Tuning a minibinder against Diphthamide biosynthesis protein 3

The target is Diphthamide biosynthesis protein 3 from leotiomyceta: MPSTTLTATASSVTLTGSSSTTSEDQHAEDLDIYDEIEIEDMTYDRTLQIYHYPCPCGDRFEISLASLRDGETDIAVCPSCSLMIRVIYEVEDLEGGEEEGEGE

The starting minibinder: RRRRGSGDPEAREKLDRFIILVASLEKAIANGEADDEEKRASYEELERMVEDFNEENKKIARSLLARLREAIQ

In silico complex, binder last:
């Protein structure tokens, strides 16, 4: 019997923004976002492959390139004070796409 | 860069100063540099600052205060 249809029923339709399981409407309520920052305003560390942005506490918000690429999260967190910002980005703006570094 | 979302630079500046003060107190507590009376008095001062914040900034500040309260106790 075609099994994939039944399994996908729960996921595919609501997938547009969320994905596999139940609700996603409560994410923002548990996070008090300090600000929303565009990725072009963040600084990229090529060695660690992270983006960072200065935090008022004196440390920096951090989010990895891999997380942004995979769509795992768009929240950068300060490791010292746990303050959070949302990163506004488009995938084509991320480092490591079709980089010029190979430009030959 | 420049943002339009907050809209009120003075309110943001007050929040930023609060964040700095909270971080400084947490560091002092971790270093053993604040006794119980200083922790409590500083916490109460921070609570007073929050009373003047707008609603958006109060939510952020209260989350930081909740974390700070755990460090004090």
């Amino acid at each position: 019997m075609p099994s994939t249809t039944l399994t996908a029923t729960a996921s595919s339709v609501t997938l547009t923004g969320s994905s596999s399981t139940t609700s996603e409407d409560q994410h923002a309520e548990d996070l008090d976002i300090y600000d929303e920052i565009e990725i072009e305003d963040m600084t990229y560390d090529r060695t660690l492959q992270i983006y960072h942005y200065p935090c008022p506490c004196g440390d920096r918000f951090e989010i990895s390139l891999a997380s942004l690429r995979d769509g795992e999260t768009d929240i950068a967190v300060c490791p010292s004070c746990s303050l959070m910002i949302r990163v506004i980005y488009e995938v084509e703006d991320l480092e490591g796409g079709e980089e010029e570094g190979e430009g030959e | 860069r420049r943002r339009r979302g907050s809209g009120d630079p003075e309110a943001r500046e007050k929040l930023d100063r609060f964040i700095i003060l909270v971080a400084s107190l947490e560091k002092a507590i971790a270093n053993g540099e604040a006794d119980d009376e200083e922790k409590r008095a500083s916490y109460e001062e921070l609570e007073r600052m929050v009373e003047d914040f707008n609603e958006e900034n109060k939510k952020i500040a209260r989350s930081l205060l909740a974390r700070l309260r755990e460090a004090i106790q």

Every structure and effect here comes from computing and comparing predicted complexes, and none is measured.

Variant 1. Problem: Suppose the binder gets arginine in place of Glu26. What happens to binding? Solution: Predicted binding increases, and this variant becomes the template, the design on which further mutations are made. Glu26, on helix 1, has no lasting contact with the target, whereas arginine hydrogen-bonds to the backbone of target Ser80. Binder Leu64 also settles against target Ser82. A long, positively charged hydrogen-bond donor plausibly suits this acidic target better than glutamate does.

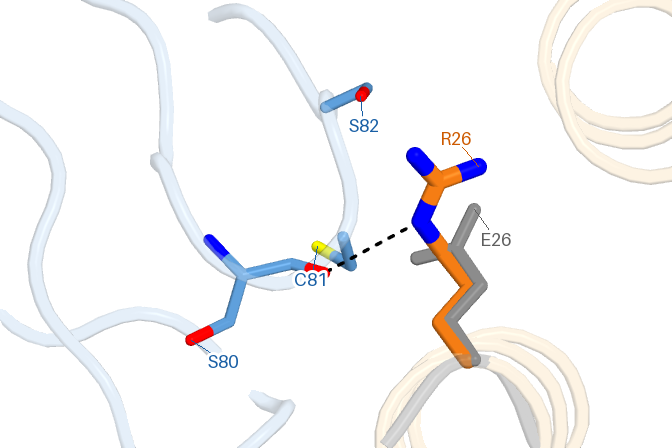
Arginine in place of Glu26 near target Ser80, Cys81 and Ser82, with the old side chain gray, the new one orange and target residues blue. Each close-up shows one of several predicted models, with close polar atoms joined by dashes; the text follows the consensus of the predictions, so the two can differ.

Variant 2. Problem: Is the effect of phenylalanine in place of Arg2 on affinity positive, negative or null? Solution: Strongly negative in the prediction, so the template stays. Arg2 sits in the binder's opening loop without any stable hold on the target, yet with phenylalanine there is no reliable docking. The contacts do not explain this, though losing a positive charge may matter.

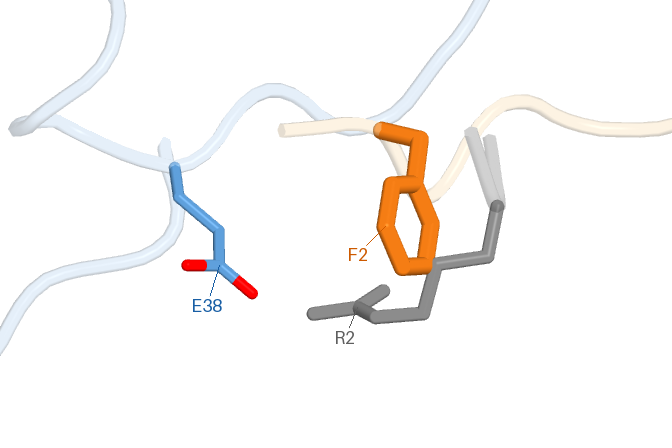
Phenylalanine in place of Arg2, overlaid on the template's pose, with target Glu38.

Variant 3. Problem: Is tryptophan in place of Ile19, together with asparagine in place of Ile60, good or bad news for binding? Solution: Bad news: modelled binding suffers greatly, and neither mutation is kept. In the template, Ile19 on helix 1 nestles against target Tyr34, Cys57 and Leu83, while Ile60 on helix 3 meets target Asp32 and Ile33. The variant cannot be placed with confidence. Tryptophan may be too bulky and asparagine too polar, but their effects cannot be separated.

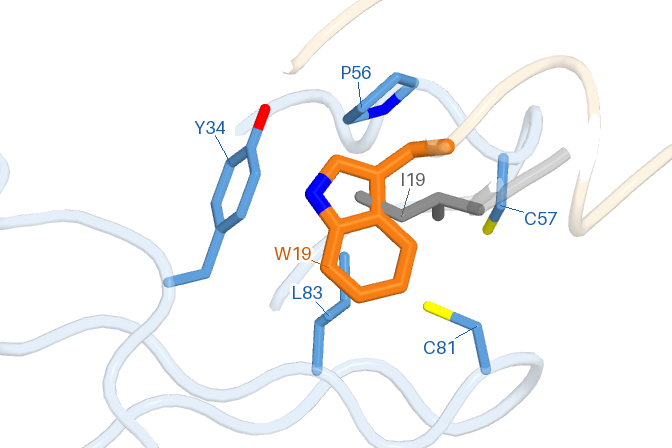
Tryptophan in place of Ile19, with target Tyr34, Pro56, Cys57, Cys81 and Leu83.

Variant 4. Problem: Does glycine in place of Leu64 make this a better or a worse binder? Solution: A far worse binder, by prediction, and the template is unchanged. Leu64 on helix 3 rests against target Ser82 and Leu83, and without it no convincing complex emerges. Glycine removes the hydrophobic side chain and tends to loosen helices, either of which could account for the loss.

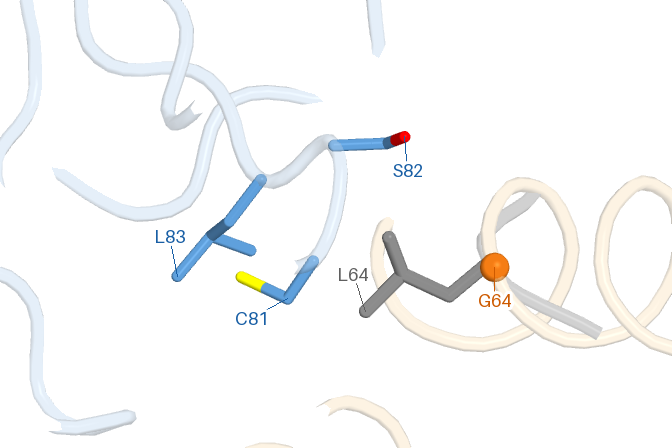
Glycine in place of Leu64, overlaid on the template's pose, with target Cys81, Ser82 and Leu83.

Variant 5. Problem: Say we introduce lysine in place of Arg26. What happens to binding? Solution: Predicted binding stays about where it was, and the template keeps arginine. Lysine makes the same hydrogen bond from helix 1 to the backbone of target Ser80. In this setting, either long, positive side chain seems able to do the job.

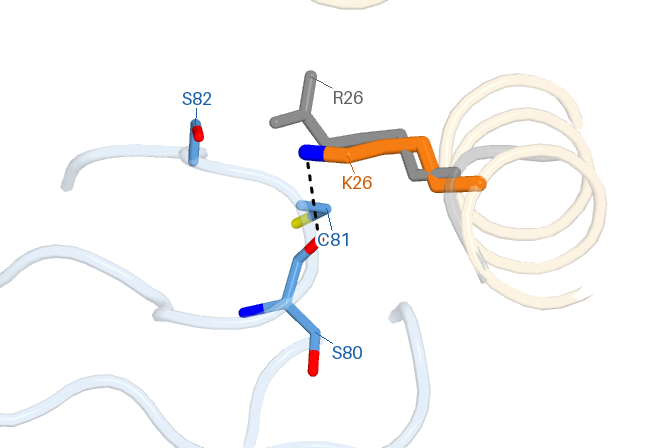
Lysine in place of Arg26, with target Ser80, Cys81 and Ser82.

Variant 6. Problem: With valine in place of Ile19 and histidine in place of Lys59, is the effect on affinity positive, negative or null? Solution: Positive, as computed, and both mutations enter the template. Valine gives up isoleucine's contact with target Tyr34, keeps Cys57 and Leu83, and adds Pro56 and Cys81. Binder Ile20, Val22 and Ala23 now meet target Cys57, Cys81 and Ser80, respectively. Position 59 on helix 3 only grazes target Asp32 before and after. The smaller valine may let helix 1 sit closer, although neither mutation is tested alone.

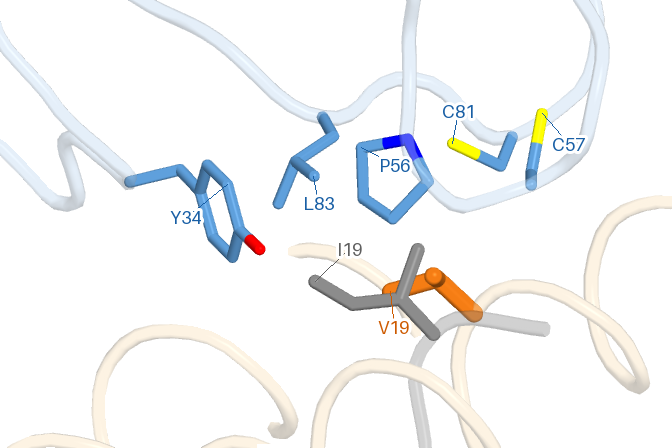
Valine in place of Ile19, with target Tyr34, Pro56, Cys57, Cys81 and Leu83.

Variant 7. Problem: Is isoleucine in place of Leu15 good or bad news for binding? Solution: Bad news: expected binding falls sharply, so leucine stays. Leu15 on helix 1 leans on target Tyr34, and the isoleucine variant finds no dependable binding position. The two side chains are the same size, but isoleucine branches next to the backbone, which may fit this spot less well.

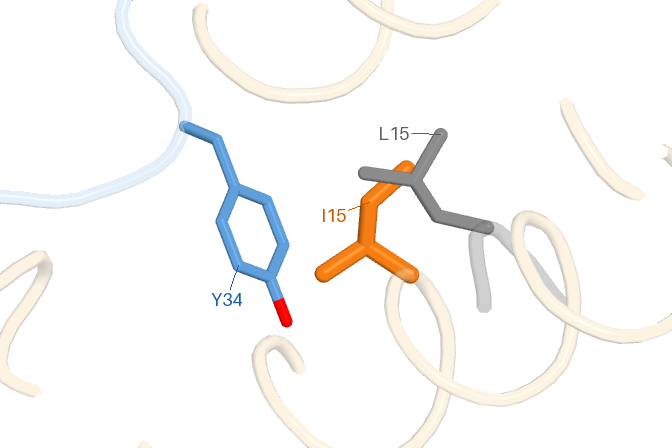
Isoleucine in place of Leu15, with target Tyr34.

Variant 8. Problem: Would leucine in place of Arg4 give a better or a worse binder? Solution: A much worse one in the model, and it is set aside. Arg4, in the opening loop, has no consistent partner, and leucine only brushes target Tyr34 and Asp35. Meanwhile, binder Val19 loses target Pro56 and binder Ile20 loses target Cys57. The loop change may unsettle helix 1 or weaken the general attraction to an acidic target.

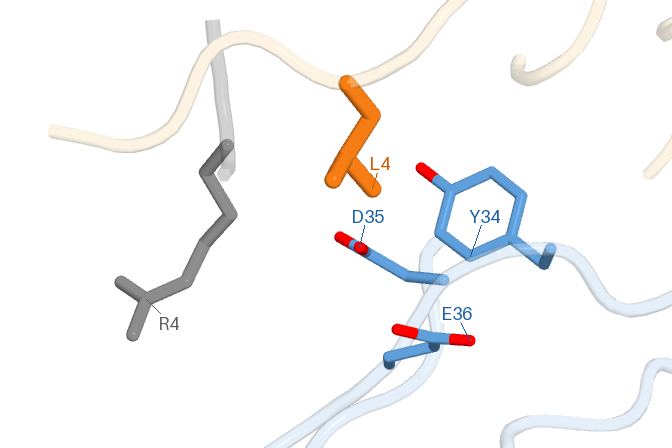
Leucine in place of Arg4, with the template overlaid on the new pose, near target Tyr34, Asp35 and Glu36.

Variant 9. Problem: Suppose we put isoleucine in place of Arg67. What happens to binding? Solution: Predicted binding increases, and this becomes the template. Arg67 on helix 3 lies against target Ser82, which isoleucine hardly reaches. Binder Arg26 now hydrogen-bonds to that serine, and binder Arg3 rests on target Ile33 and hydrogen-bonds to its backbone. Packing is lost between binder Arg26 and target Cys81, and between binder Ser63 and target Asp32. The benefit looks indirect, perhaps because the shorter side chain leaves Ser82 available to Arg26.

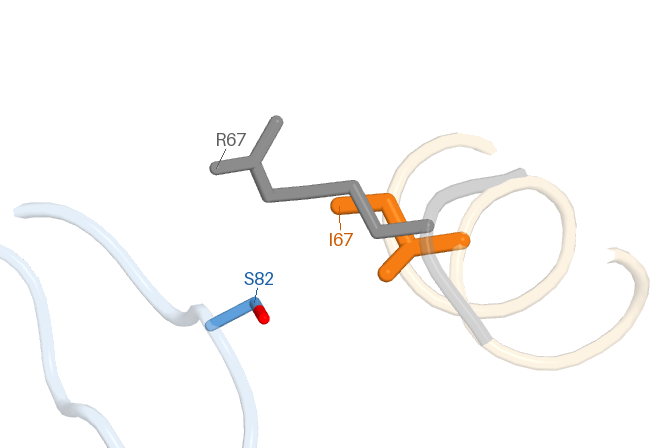
Isoleucine in place of Arg67, with target Ser82.

Variant 10. Problem: Is the combined effect of isoleucine in place of Leu15 and asparagine in place of Arg26 positive, negative or null? Solution: Very negative for predicted affinity, and the template stands. On its helix 1, Leu15 contacts target Tyr34, while Arg26 lies along target Ser80 and hydrogen-bonds to Ser82. The variant yields no trustworthy complex. Asparagine may be too short to replace arginine, but Ile15 alone was damaging in variant 7, so the blame cannot be assigned.

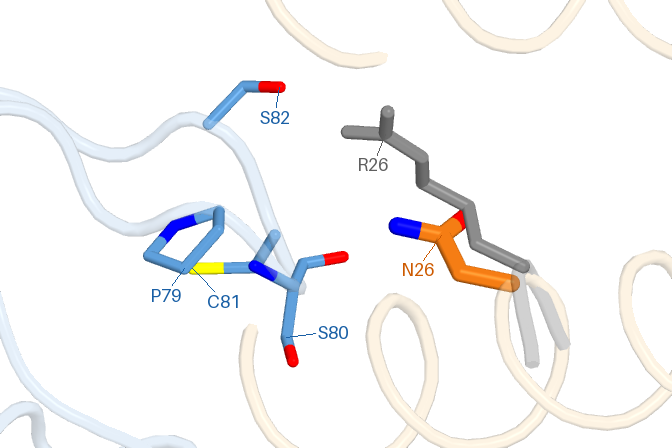
Asparagine in place of Arg26, overlaid on the template's pose, with target Pro79 through Ser82.

Variant 11. Problem: Plainly put, is histidine in place of Arg26 good or bad news? Solution: Bad news: computed binding suffers badly, and arginine remains. Where Arg26 engages target Ser80 and Ser82, histidine leaves the whole binder's placement uncertain. It is shorter and mostly uncharged at neutral pH, so it probably supplies neither the reach nor the attraction.

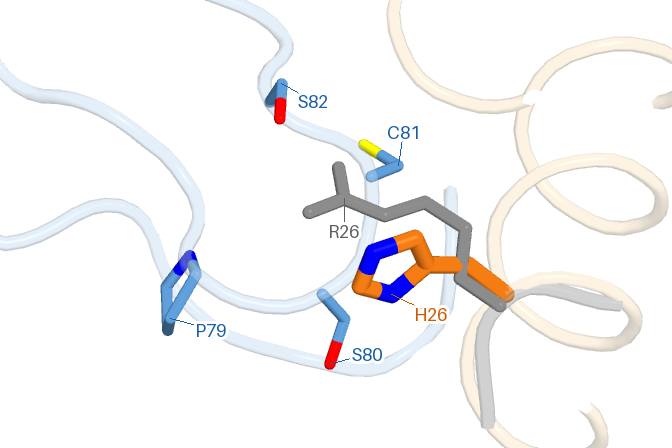
Histidine in place of Arg26, overlaid on the template's pose, with target Pro79 through Ser82.

Variant 12. Problem: On the current template, does isoleucine in place of Leu15 alone make a better or a worse binder? Solution: A worse binder, as modelled, and it is not kept. Isoleucine still meets target Tyr34, and binder Ser63 gains a hydrogen bond to target Asp32. However, binder Arg3 lets go of target Ile33, and binder Arg12 loses its hydrogen bond to the Tyr34 backbone. Leucine's shape seems to help other residues line up.

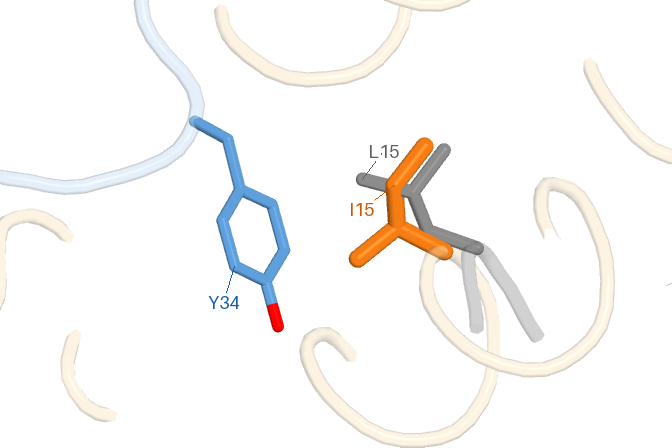
Isoleucine in place of Leu15, beside target Tyr34.

Variant 13. Problem: Say we introduce isoleucine in place of Val19 and glutamate in place of Arg26. What happens to binding? Solution: Predicted binding drops steeply, and the template holds. Val19 contacts target Pro56, Cys57, Cys81 and Leu83, and Arg26 holds target Ser80 and Ser82. With both starting residues restored, no credible docking is found. Extra bulk and reversed charge may both contribute, in line with variants 6 and 1.

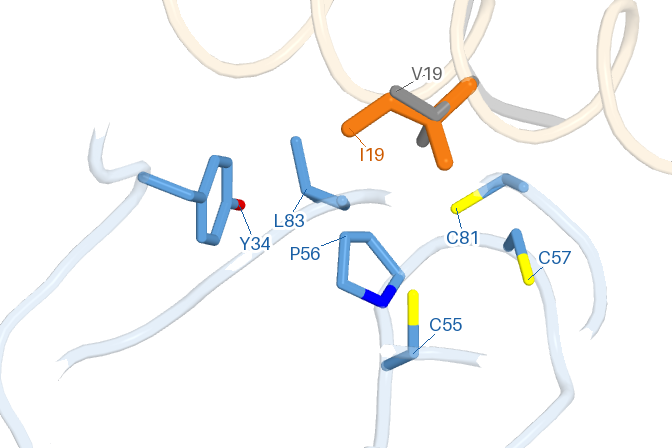
Isoleucine in place of Val19, overlaid on the template's pose, with target residues including Pro56, Cys57, Cys81 and Leu83.

Variant 14. Problem: Is the effect of serine in place of Ala23 on affinity positive, negative or null? Solution: Heavily negative in the prediction, so alanine stays. Ala23 on helix 1 fits against target Cys57 and Ser80, while serine only skims these and Cys81. Binder Arg3 loses target Ile33, and binder Val19 loses target Pro56. A hydroxyl is probably hard to accommodate in such a snug spot, where it would have to shed water.

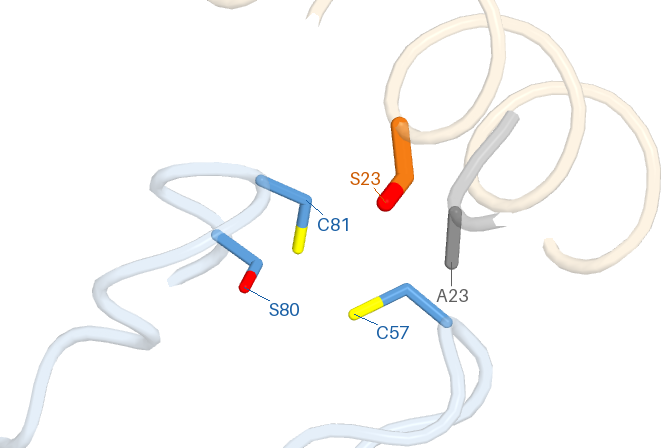
Serine in place of Ala23, with target Cys57, Ser80 and Cys81.

Variant 15. Problem: Is histidine in place of Arg26, along with arginine in place of His59, good or bad news? Solution: Bad news: modelled binding is far weaker, and neither mutation carries forward. His26 makes only glancing contact with target Ser80, Cys81 and Ser82, without arginine's hydrogen bond. Position 59 still scarcely meets target Asp32. The binder shifts, parting its Arg3 from target Ile33 and its Val19 from target Pro56. Variant 11 suggests that His26 is enough to explain the decline.

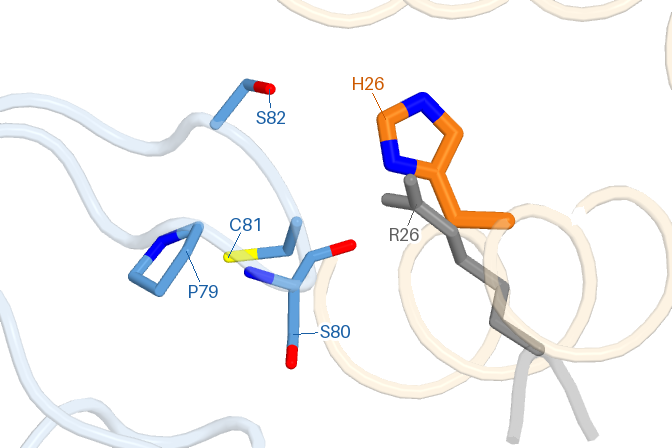
Histidine in place of Arg26, with target Pro79 through Ser82.

Variant 16. Problem: Does lysine in place of Arg26 turn the current template into a better or a worse binder? Solution: A worse one, by prediction, so arginine is retained. Lysine keeps the hydrogen bond to target Ser82 but no longer lies against Ser80, and binder Arg3 loses its hold on target Ile33. The same mutation was neutral in variant 5, which suggests that arginine's broad, flat tip matters more once this position engages both serines.

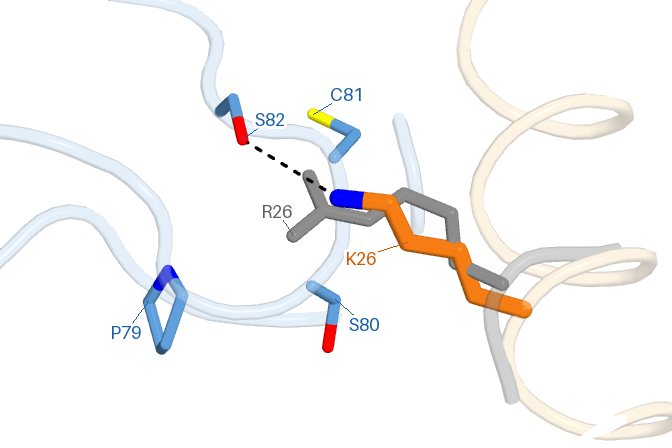
Lysine in place of Arg26, with target Pro79 through Ser82.

The best design is variant 9, which carries Val19, Arg26, His59 and Ile67. Its interface is modelled with confidence, and it is predicted to bind far better than the starting design.

Its sequence: RRRRGSGDPEAREKLDRFVILVASLRKAIANGEADDEEKRASYEELERMVEDFNEENKHIARSLLAILREAIQ

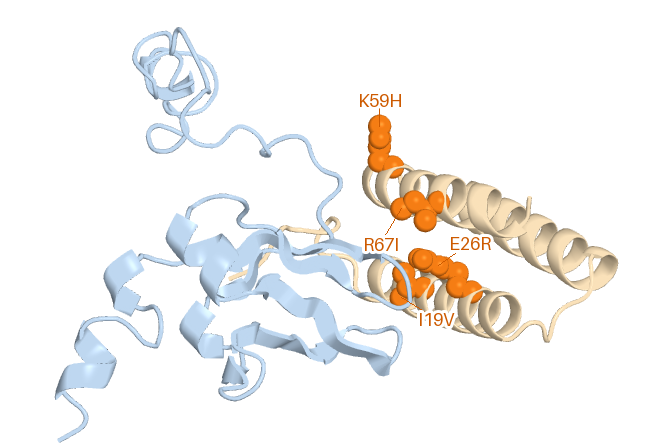
The whole final complex, with the target pale blue, the binder pale orange and side chains that differ from the start as orange spheres.

The predictions favor a binder whose helix 1 lies close against target Pro56, Cys57 and the stretch from Ser80 to Leu83. Nonpolar side chains carry that patch: binder Val19, Ile20, Val22 and Ala23, with small ones at 19 and 23. Beside it, position 26 does best with arginine, which reaches target Ser80 and Ser82. Lysine matches it only on an earlier template.

Target Tyr34 provides another anchor, with binder Leu15 against it and binder Arg12 and Asp16 supplying hydrogen bonds, while binder Arg3 holds the neighboring target Ile33 and Asp35. On helix 3, the favored design has hydrophobic Leu64 against target Ser82 and Leu83, Ile60 against target Asp32, and isoleucine rather than arginine at 67.

The predictions disfavor isoleucine at binder position 15, serine at 23, a short or acidic residue at 26, and glycine at 64. Tryptophan at 19 and asparagine at 60 fare poorly as a pair. Hydrophobic replacements for binder Arg2 and Arg4 are also best avoided, even though neither arginine shows a lasting contact with the target.